The problem this site posed was one of mixed chemistry. The target was the protein component of ribonuclease P, from Flavobacteriaceae, part of the enzyme that trims the leading end of precursor tRNAs. The surface in question had a greasy patch centred on F21, with I17 and A22 close by. Around it lay positively charged side chains, R14, K15, R33, K55 and R56, along with stretches of backbone able to take part in hydrogen bonds. A binder had to satisfy all of that at once.

Here is the target: MTQDFPKPEKLKSRKLIGQLFAEGKSISRFPLRLVYMPVVLPPGIRFQVGVSASKRNFRKAVSRNRIKRLLREAYRLNKHILEEGHKGGYAFMLLYQHREMPDFEQVNRKMQQLLHLFLEKEAAAAGVKNTTDDV

The binder was a nanobody, which meets its target through three loops, CDR1, CDR2 and CDR3. Its residues are numbered sequentially along the chain.

Here is the starting design: QVQLVESGGGLVQAGGSLRLSCGASGTESFIVWQGWYRQASGKQRELVASIFDNGITFYADSVKGRFTISRDNAKNTVYLQMNSLKPEDTAVYYCKATLFSPDDDYRYWGQGTQVTVSS

Computed backbone of the complex, before any changes:
Amino acid sequence: MTQDFPKPEKLKSRKLIGQLFAEGKSISRFPLRLVYMPVVLPPGIRFQVGVSASKRNFRKAVSRNRIKRLLREAYRLNKHILEEGHKGGYAFMLLYQHREMPDFEQVNRKMQQLLHLFLEKEAAAAGVKNTTDDV
Amino acid sequence: QVQLVESGGGLVQAGGSLRLSCGASGTESFIVWQGWYRQASGKQRELVASIFDNGITFYADSVKGRFTISRDNAKNTVYLQMNSLKPEDTAVYYCKATLFSPDDDYRYWGQGTQVTVSS
């Protein structure tokens, strides 16, 4: 399992980003939020992931770029969580929604919690009750 | 109660311009995304332009280069500048907004404003 974040896994389509915010589902673990929807992706790609920092909360580009780097690093190190239970392609947008600059430990911890919550929500939405919860 | 109110529609000759406005009221939540849709008679509602909090925009191919979406955060208002209008741009134009709260997300539609482009 790699901890990379290669170009094919990066969400770049402006059309798809628009659809994602117009119609996608959202979950949060403050200060992080994940917006997601099922999509058809190229063969071998299960997730396309984007990151964002609010222009309203951080006017300086250097601050937003630092937050985006922290989000990408935390995603890269924790994306292995998504190998469990996922059934198809998804578009993800990871948002930072606080006015204070985070550190990596906080972002990393909340990323882990957020990705586990995604799996829980998607399992419930698929109507699959995990009868192996006690294992 | 959140309300989205569109304005700026009307009748215009082909080649002309209109500026639509969509003001949001009744919310303290941050609007993270807004889009303009249009629905021509007998057709499905379609997204023509949208703007995300980080400045990323989207335009449908049919309006690229002619329409510009922008946002004034201080007025909580989004705009659609429509230039070089064509008869096929005739439709009811709707504003849509996405707001996020800690435990939920909300999506709202405006009532629509008619745009009619005469040949």
């Amino acid at each position: 399992m790699t901890q990379d974040f290669p170009k094919p896994e990066k969400l770049k389509s402006r059309k798809l980003i628009g659809q994602l915010f117009a119609e996608g589902k959202s979950i949060s673990r403050f200060p992080l939020r994940l917006v997601y929807m099922p999509v058809v992706l190229p063969p071998g790609i299960r997730f396309q992931v984007g990151v964002s920092a609010s222009k309203r909360n951080f006017r300086k580009a250097v601050s937003r770029n630092r937050i985006k780097r922290l989000l990408r690093e935390a995603y890269r190190l924790n994306k292995h969580i998504l190998e469990e239970g996922h059934k198809g392609g998804y578009a993800f947008m990871l948002l930072y929604q606080h006015r204070e600059m985070p550190d990596f430990e906080q972002v990393n911890r909340k990323m882990q919690q957020l990705l586990h919550l995604f799996l829980e929500k998607e399992a419930a939405a698929a109507g699959v009750k995990n009868t192996t919860d006690d294992v | 109660q959140v309300q989205l109110v569109e304005s700026g529609g009307g009748l215009v000759q082909a080649g002309g311009s209109l500026r639509l406005s969509c003001g949001a009221s009744g919310t303290e939540s941050f609007i993270v995304w807004q889009g303009w849709y249009r629905q021509a008679s007998g057709k499905q509602r379609e997204l023509v332009a949208s703007i995300f909090d980080n400045g990323i925009t989207f335009y449908a191919d049919s309006v690229k280069g002619r329409f510009t979406i922008s946002r004034d955060n201080a007025k909580n208002t989004v705009y659609l500048q429509m230039n070089s209008l064509k008869p096929e741009d005739t439709a009811v134009y709707y504003c849509k907004a996405t707001l996020f709260s800690p435990d939920d997300d909300y999506r709202y539609w405006g009532q629509g404003t008619q745009v009619t482009v005469s040949s």

Every structure here was modelled, and every binding outcome was a computer's prediction from those models; nothing was measured.

The first candidate carried F58E in CDR2 and T98M, F100Q and D105L in CDR3. It was predicted to bind far more weakly than the starting design, which stayed the current lead. In that lead, F58 lay against the target's R14 and K15, T98 hydrogen-bonded to the backbone of F21, F100 filled a pocket lined by F21, S26, R33, V35 and L95, and D105 rested on S26. The model of the variant was too uncertain to read new contacts from, so the blame can't be divided. Swapping a large aromatic for polar glutamine in a mostly greasy pocket may have been part of it.

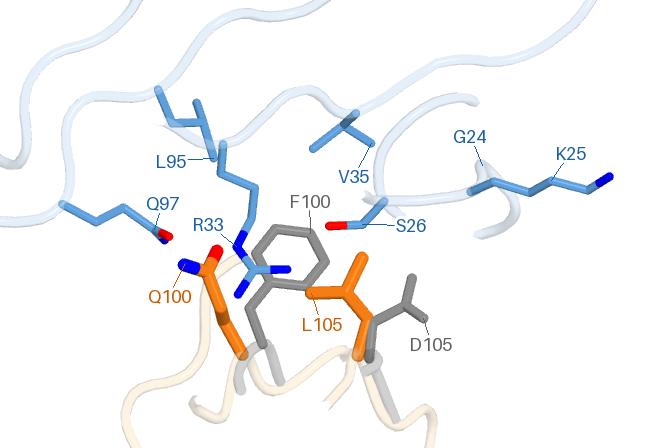
Binder substitutions F100Q and D105L, laid onto the earlier pose, with old side chains gray, new ones orange and target residues such as S26, R33, V35 and L95 blue. Throughout, dashed lines are the polar contacts of just the one model drawn; the text counts only contacts that most of the models share.

Next came D53F, in CDR2. With it, this binder was expected to grip the target worse, so the lead was kept. D53 had hydrogen-bonded to the target's S54; the phenylalanine merely leaned on that serine. Elsewhere, W33 gained a hydrogen bond to the backbone of G18, while D105 lost its contact with S26. A big greasy ring was probably a poor match for such a polar stretch of the target.

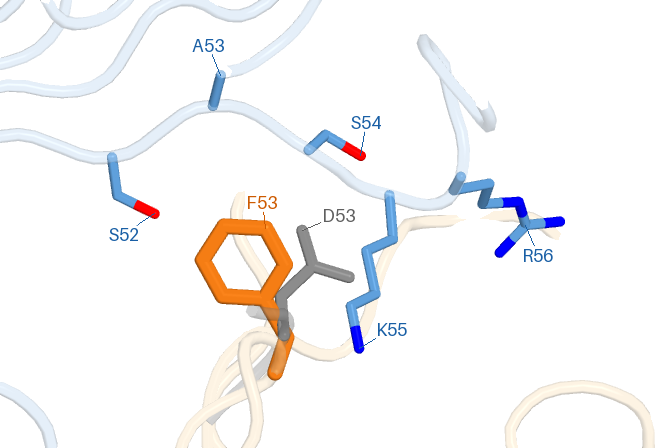
The D53F substitution beside target residues S52, A53, S54, K55 and R56.

The next candidate combined N54E and F58N in CDR2 with S101G and D105S in CDR3. Its association with the target seemed, by prediction, to improve, and it became the current lead. N58 now hydrogen-bonded to the backbone of R14 and K15 while still resting on R14. G101 kept the backbone hydrogen bond to R33 that S101 had made. E54 and S105 made only light contacts, and F52 let go of the target's S52. The polar asparagine could bond where phenylalanine's side chain could not, a plausible contribution, though the four changes were never separated.

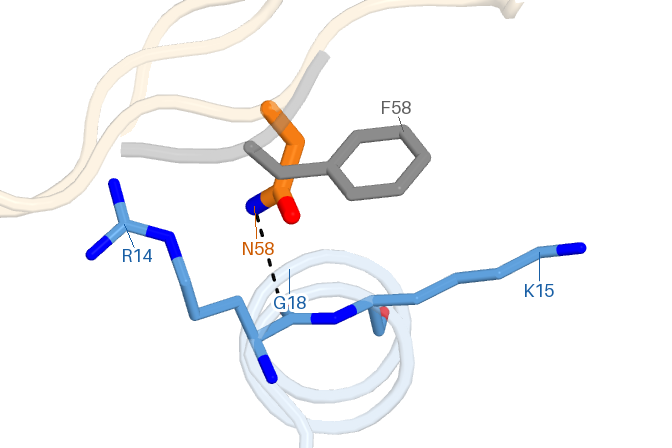
The F58N substitution beside target residues R14, K15 and G18.

Then D53E, T57S and N58T in CDR2 were tried with P102G in CDR3. That variant's binding was predicted to be weaker than the current lead's, and the lead stood. E53 gained a hydrogen bond to S54 and F52 regained S52, but S57 kept only the backbone bond to R14, losing the side chain's own. T58 still touched R14 but no longer bonded to the backbone there. In CDR3, a backbone bond to S28 was lost, and the one to R33 passed from G101 to G102. The lost polar contacts in CDR2 may have outweighed the gains.

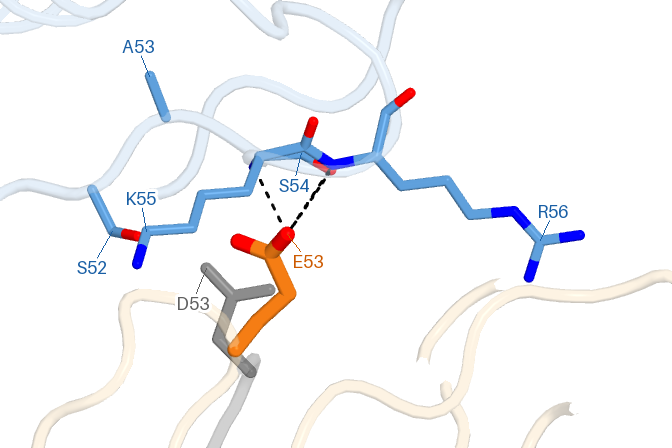
The D53E substitution beside target residues S52, A53, S54, K55 and R56.

Another candidate took F30L in CDR1, I56P in CDR2, and F100L and P102F in CDR3. With these, the binder was predicted to grip the target far worse, and it was set aside. L30 still lay on R56, and P56 settled on R14. F102 reached the target's own F30, and its backbone bonded to R33 instead of S28. The striking change was at position 100, where leucine touched only R33 of the five residues phenylalanine had covered. A smaller side chain without a ring probably filled that pocket poorly, though three other changes came with it.

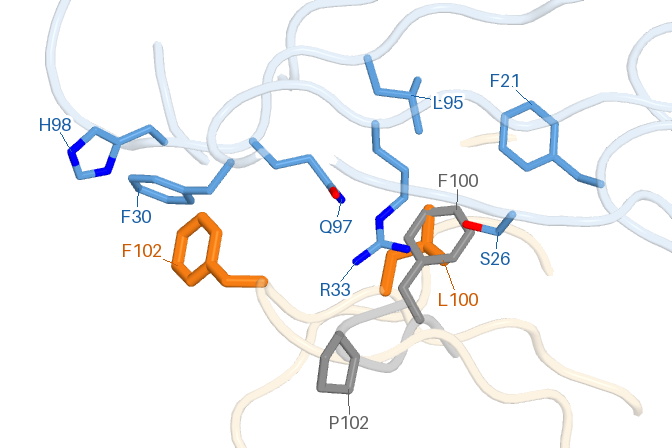
Substitutions F100L and P102F beside target residues including F21, S26, F30, R33 and L95.

F52L, in CDR2, was tested alone. With it, the association with the target seemed, in the prediction, to improve, and it became the current lead. Both side chains rested on F21, so the contact itself hardly explains the gain. Nearby, E54 picked up a hydrogen bond to the backbone of K55. Perhaps the smaller leucine simply sat more comfortably against F21.

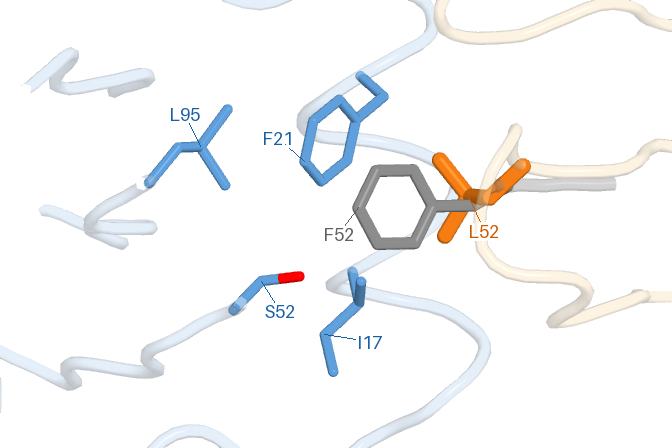
The F52L substitution beside target residues I17, F21, S52 and L95.

W33F, in CDR1, was also tested alone. Its predicted binding was on a par with the current lead's, and it was not carried forward. Tryptophan and phenylalanine both lay on F21 and A22; the only loss was E54's bond to K55. Either aromatic ring seems able to cover this greasy spot.

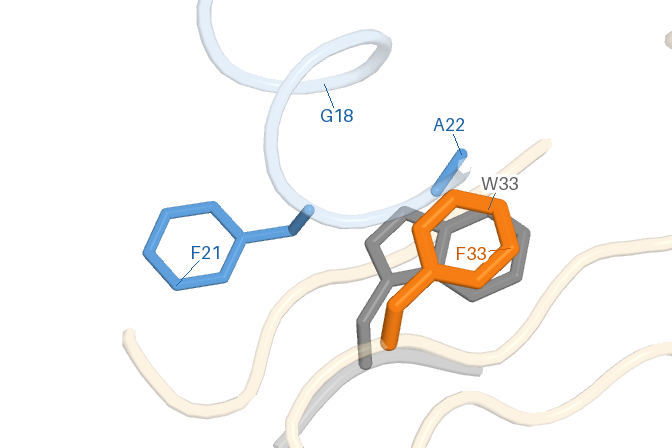
The W33F substitution beside target residues G18, F21 and A22.

With R107Y, in CDR3, the binder was expected to grip the target about the same, and the lead was unchanged. R107 had hydrogen-bonded to the backbone of F21, A22, E23 and G24. Y107 kept only the bonds to E23 and G24, yet still packed against A22 and E23. Tyrosine, being both polar and aromatic, may have made up for the missing bonds.

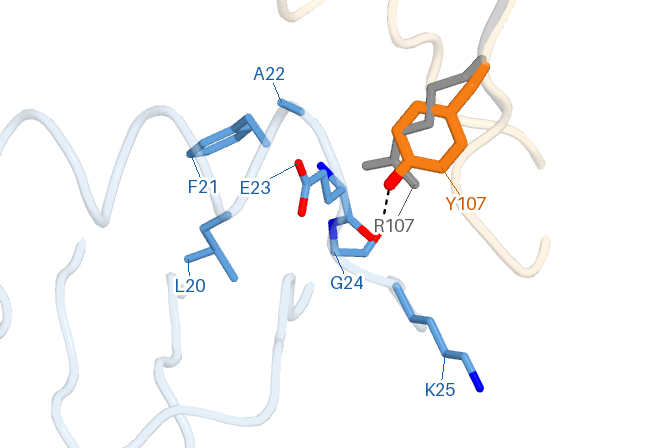
The R107Y substitution beside target residues L20, F21, A22, E23, G24 and K25.

E54Q, in CDR2, followed. The association seemed to hold, as far as the model could tell, and the lead stayed. E54 had rested on S54 and bonded to the backbone of K55; Q54 only brushed S52, A53 and K55. Those contacts probably counted for little, since losing them left the prediction about where it was.

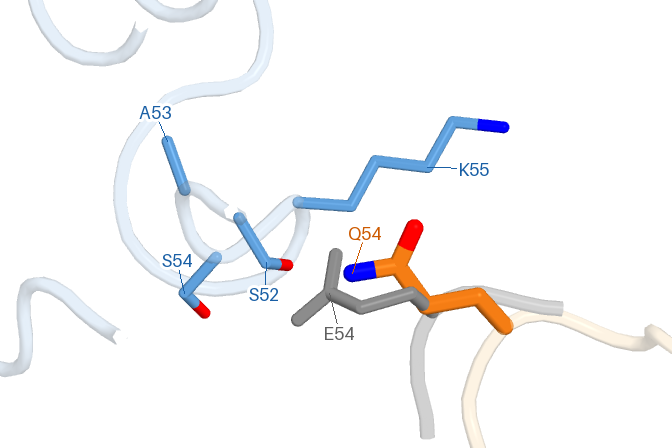
The E54Q substitution beside target residues S52, A53, S54 and K55.

D53T returned to position 53. Its binding was predicted to be about equal to the current lead's, and it was not adopted. D53 had by now formed a salt bridge with R56, and T53 had no steady contact at all. D103 gained a hydrogen bond to S28, while S105 lost one to S26. That salt bridge, then, was probably not worth much.

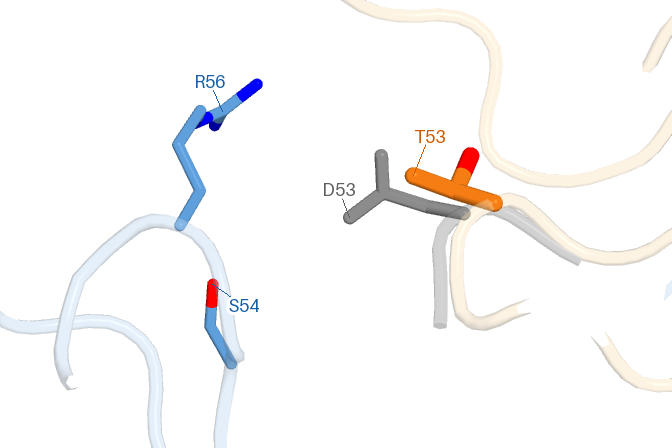
The D53T substitution beside target residues S54 and R56.

T98I, in CDR3, was another substitution tested alone. With it, the binder was predicted to grip the target far worse, and the lead remained. T98 had hydrogen-bonded to the backbone of F21; I98 leaned on A22 instead. Bonds from S105 to S26 and from R107 to the backbone of F21 also vanished, and E54 traded K55's backbone for S52. Isoleucine's side chain cannot hydrogen-bond, which probably cost the loop an important hold.

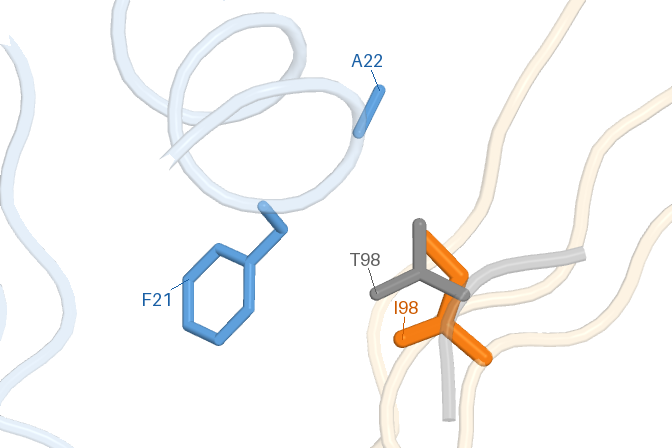
The T98I substitution beside target residues F21 and A22.

A further candidate joined F30N in CDR1, L52V and N58D in CDR2, and R107W in CDR3. Its association with the target seemed, on prediction, to deteriorate badly, so it was dropped. V52 stayed on F21, but N30 lost R56 and D58 lost R14 entirely. W107 bonded to the backbone of A22 and packed on E23 and G24, and F100 lost touch with Q97. Two side chains left without steady partners may account for much of the drop, but the mixture hides each one's share.

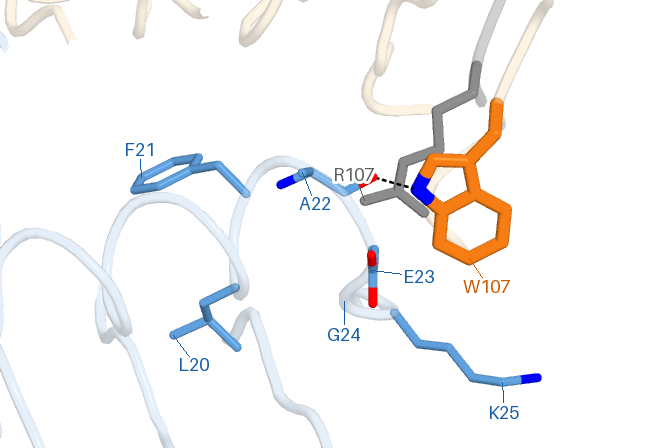
The R107W substitution beside target residues L20, F21, A22, E23, G24 and K25.

Next, V32P and Q34M in CDR1 were combined with I56M in CDR2 and R107Y in CDR3. This variant's binding was predicted to be stronger than the current lead's, and it took over as lead. P32 kept the contact with F21, and M34 touched nothing on the target. M56 rested on R14 and I17, where I56 had only grazed R14. Y107 behaved as it had alone, when it made little difference. Methionine's longer greasy side chain, reaching I17, is a reasonable candidate for the gain, but it was not isolated.

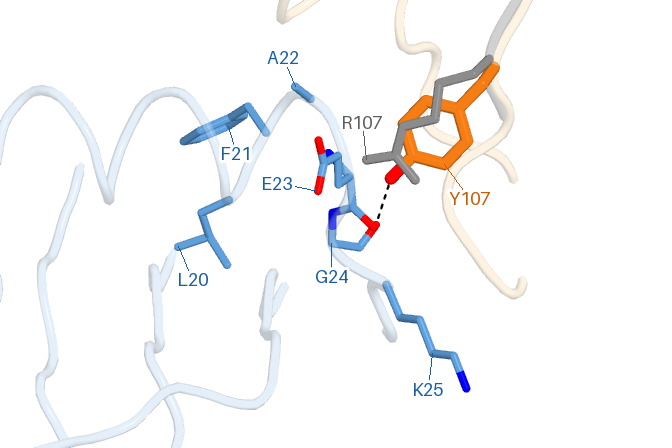
The R107Y substitution, here made alongside three others, beside target residues L20, F21, A22, E23, G24 and K25.

Then came F30Q in CDR1, L52I and N58Y in CDR2, and Y107E in CDR3. With these, the binder was predicted to grip the target far worse, and the lead held its place. Q30 bonded to S54 and stayed on R56, I52 stayed on F21, and E54 found a salt bridge with K68. Against that, Y58 packed on R14 and K15 without N58's backbone bond, E107 only grazed A22, and T98 and D104 lost their bonds to the backbone of F21 and S26. Glutamate lacks tyrosine's ring, which may be why position 107 lost its footing.

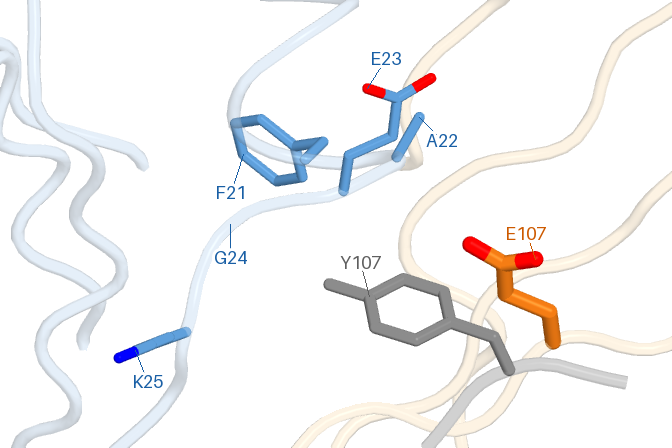
The Y107E substitution beside target residues F21, A22, E23, G24 and K25.

The next candidate carried L52M and D53E in CDR2, with K96T and G101R in CDR3. Its association seemed, by prediction, to deteriorate markedly, and the lead was retained. M52 still met F21, and E53 gained bonds to S54 and to the backbone of K55 and R56. R101 kept the backbone bond to R33. But T96 lost K96's bond to the backbone of A22, P32 came off F21, and D104 and S105 lost bonds to S26. Threonine is shorter than lysine, and may not have reached.

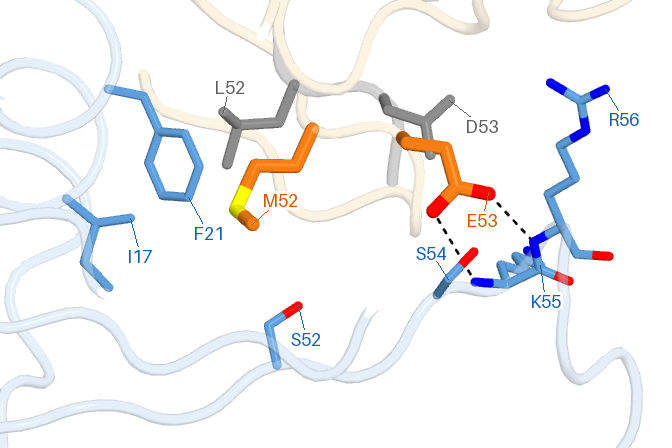
Substitutions D53E and L52M beside target residues I17, F21, S52, S54, K55 and R56.

So the best design overall was the one carrying V32P, Q34M, I56M and R107Y on top of the earlier gains, and it was predicted to bind far better than the start.

Here is that final design: QVQLVESGGGLVQAGGSLRLSCGASGTESFIPWMGWYRQASGKQRELVASILDEGMTNYADSVKGRFTISRDNAKNTVYLQMNSLKPEDTAVYYCKATLFGPDDSYYYWGQGTQVTVSS

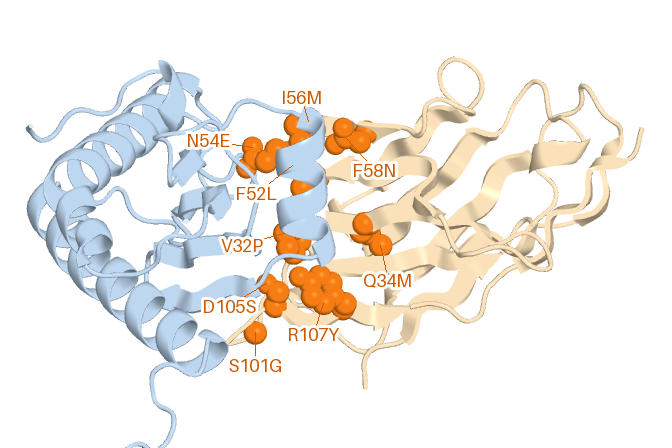
The whole final complex, target pale blue and binder pale orange, with side chains that differ from the start shown as orange spheres.

What, then, did this target want, as far as the predictions go? Above all, they favored threonine at 98, bonded to the backbone of F21; isoleucine alone did great damage there. They favored keeping F100 in its pocket and K96 on the backbone of A22, although the replacements at both failed only in company. Against F21, leucine at 52 beat phenylalanine, and position 33 accepted either tryptophan or phenylalanine. Asparagine at 58 and methionine at 56 look like good partners for the R14 edge, but each arrived in a group. At 107, arginine and tyrosine were interchangeable, while tryptophan and glutamate appeared only in groups that failed. At 53, aspartate or threonine would do, and a large greasy ring was best avoided. And a caution to finish: extra contacts, like those of E53, did not guarantee a better prediction.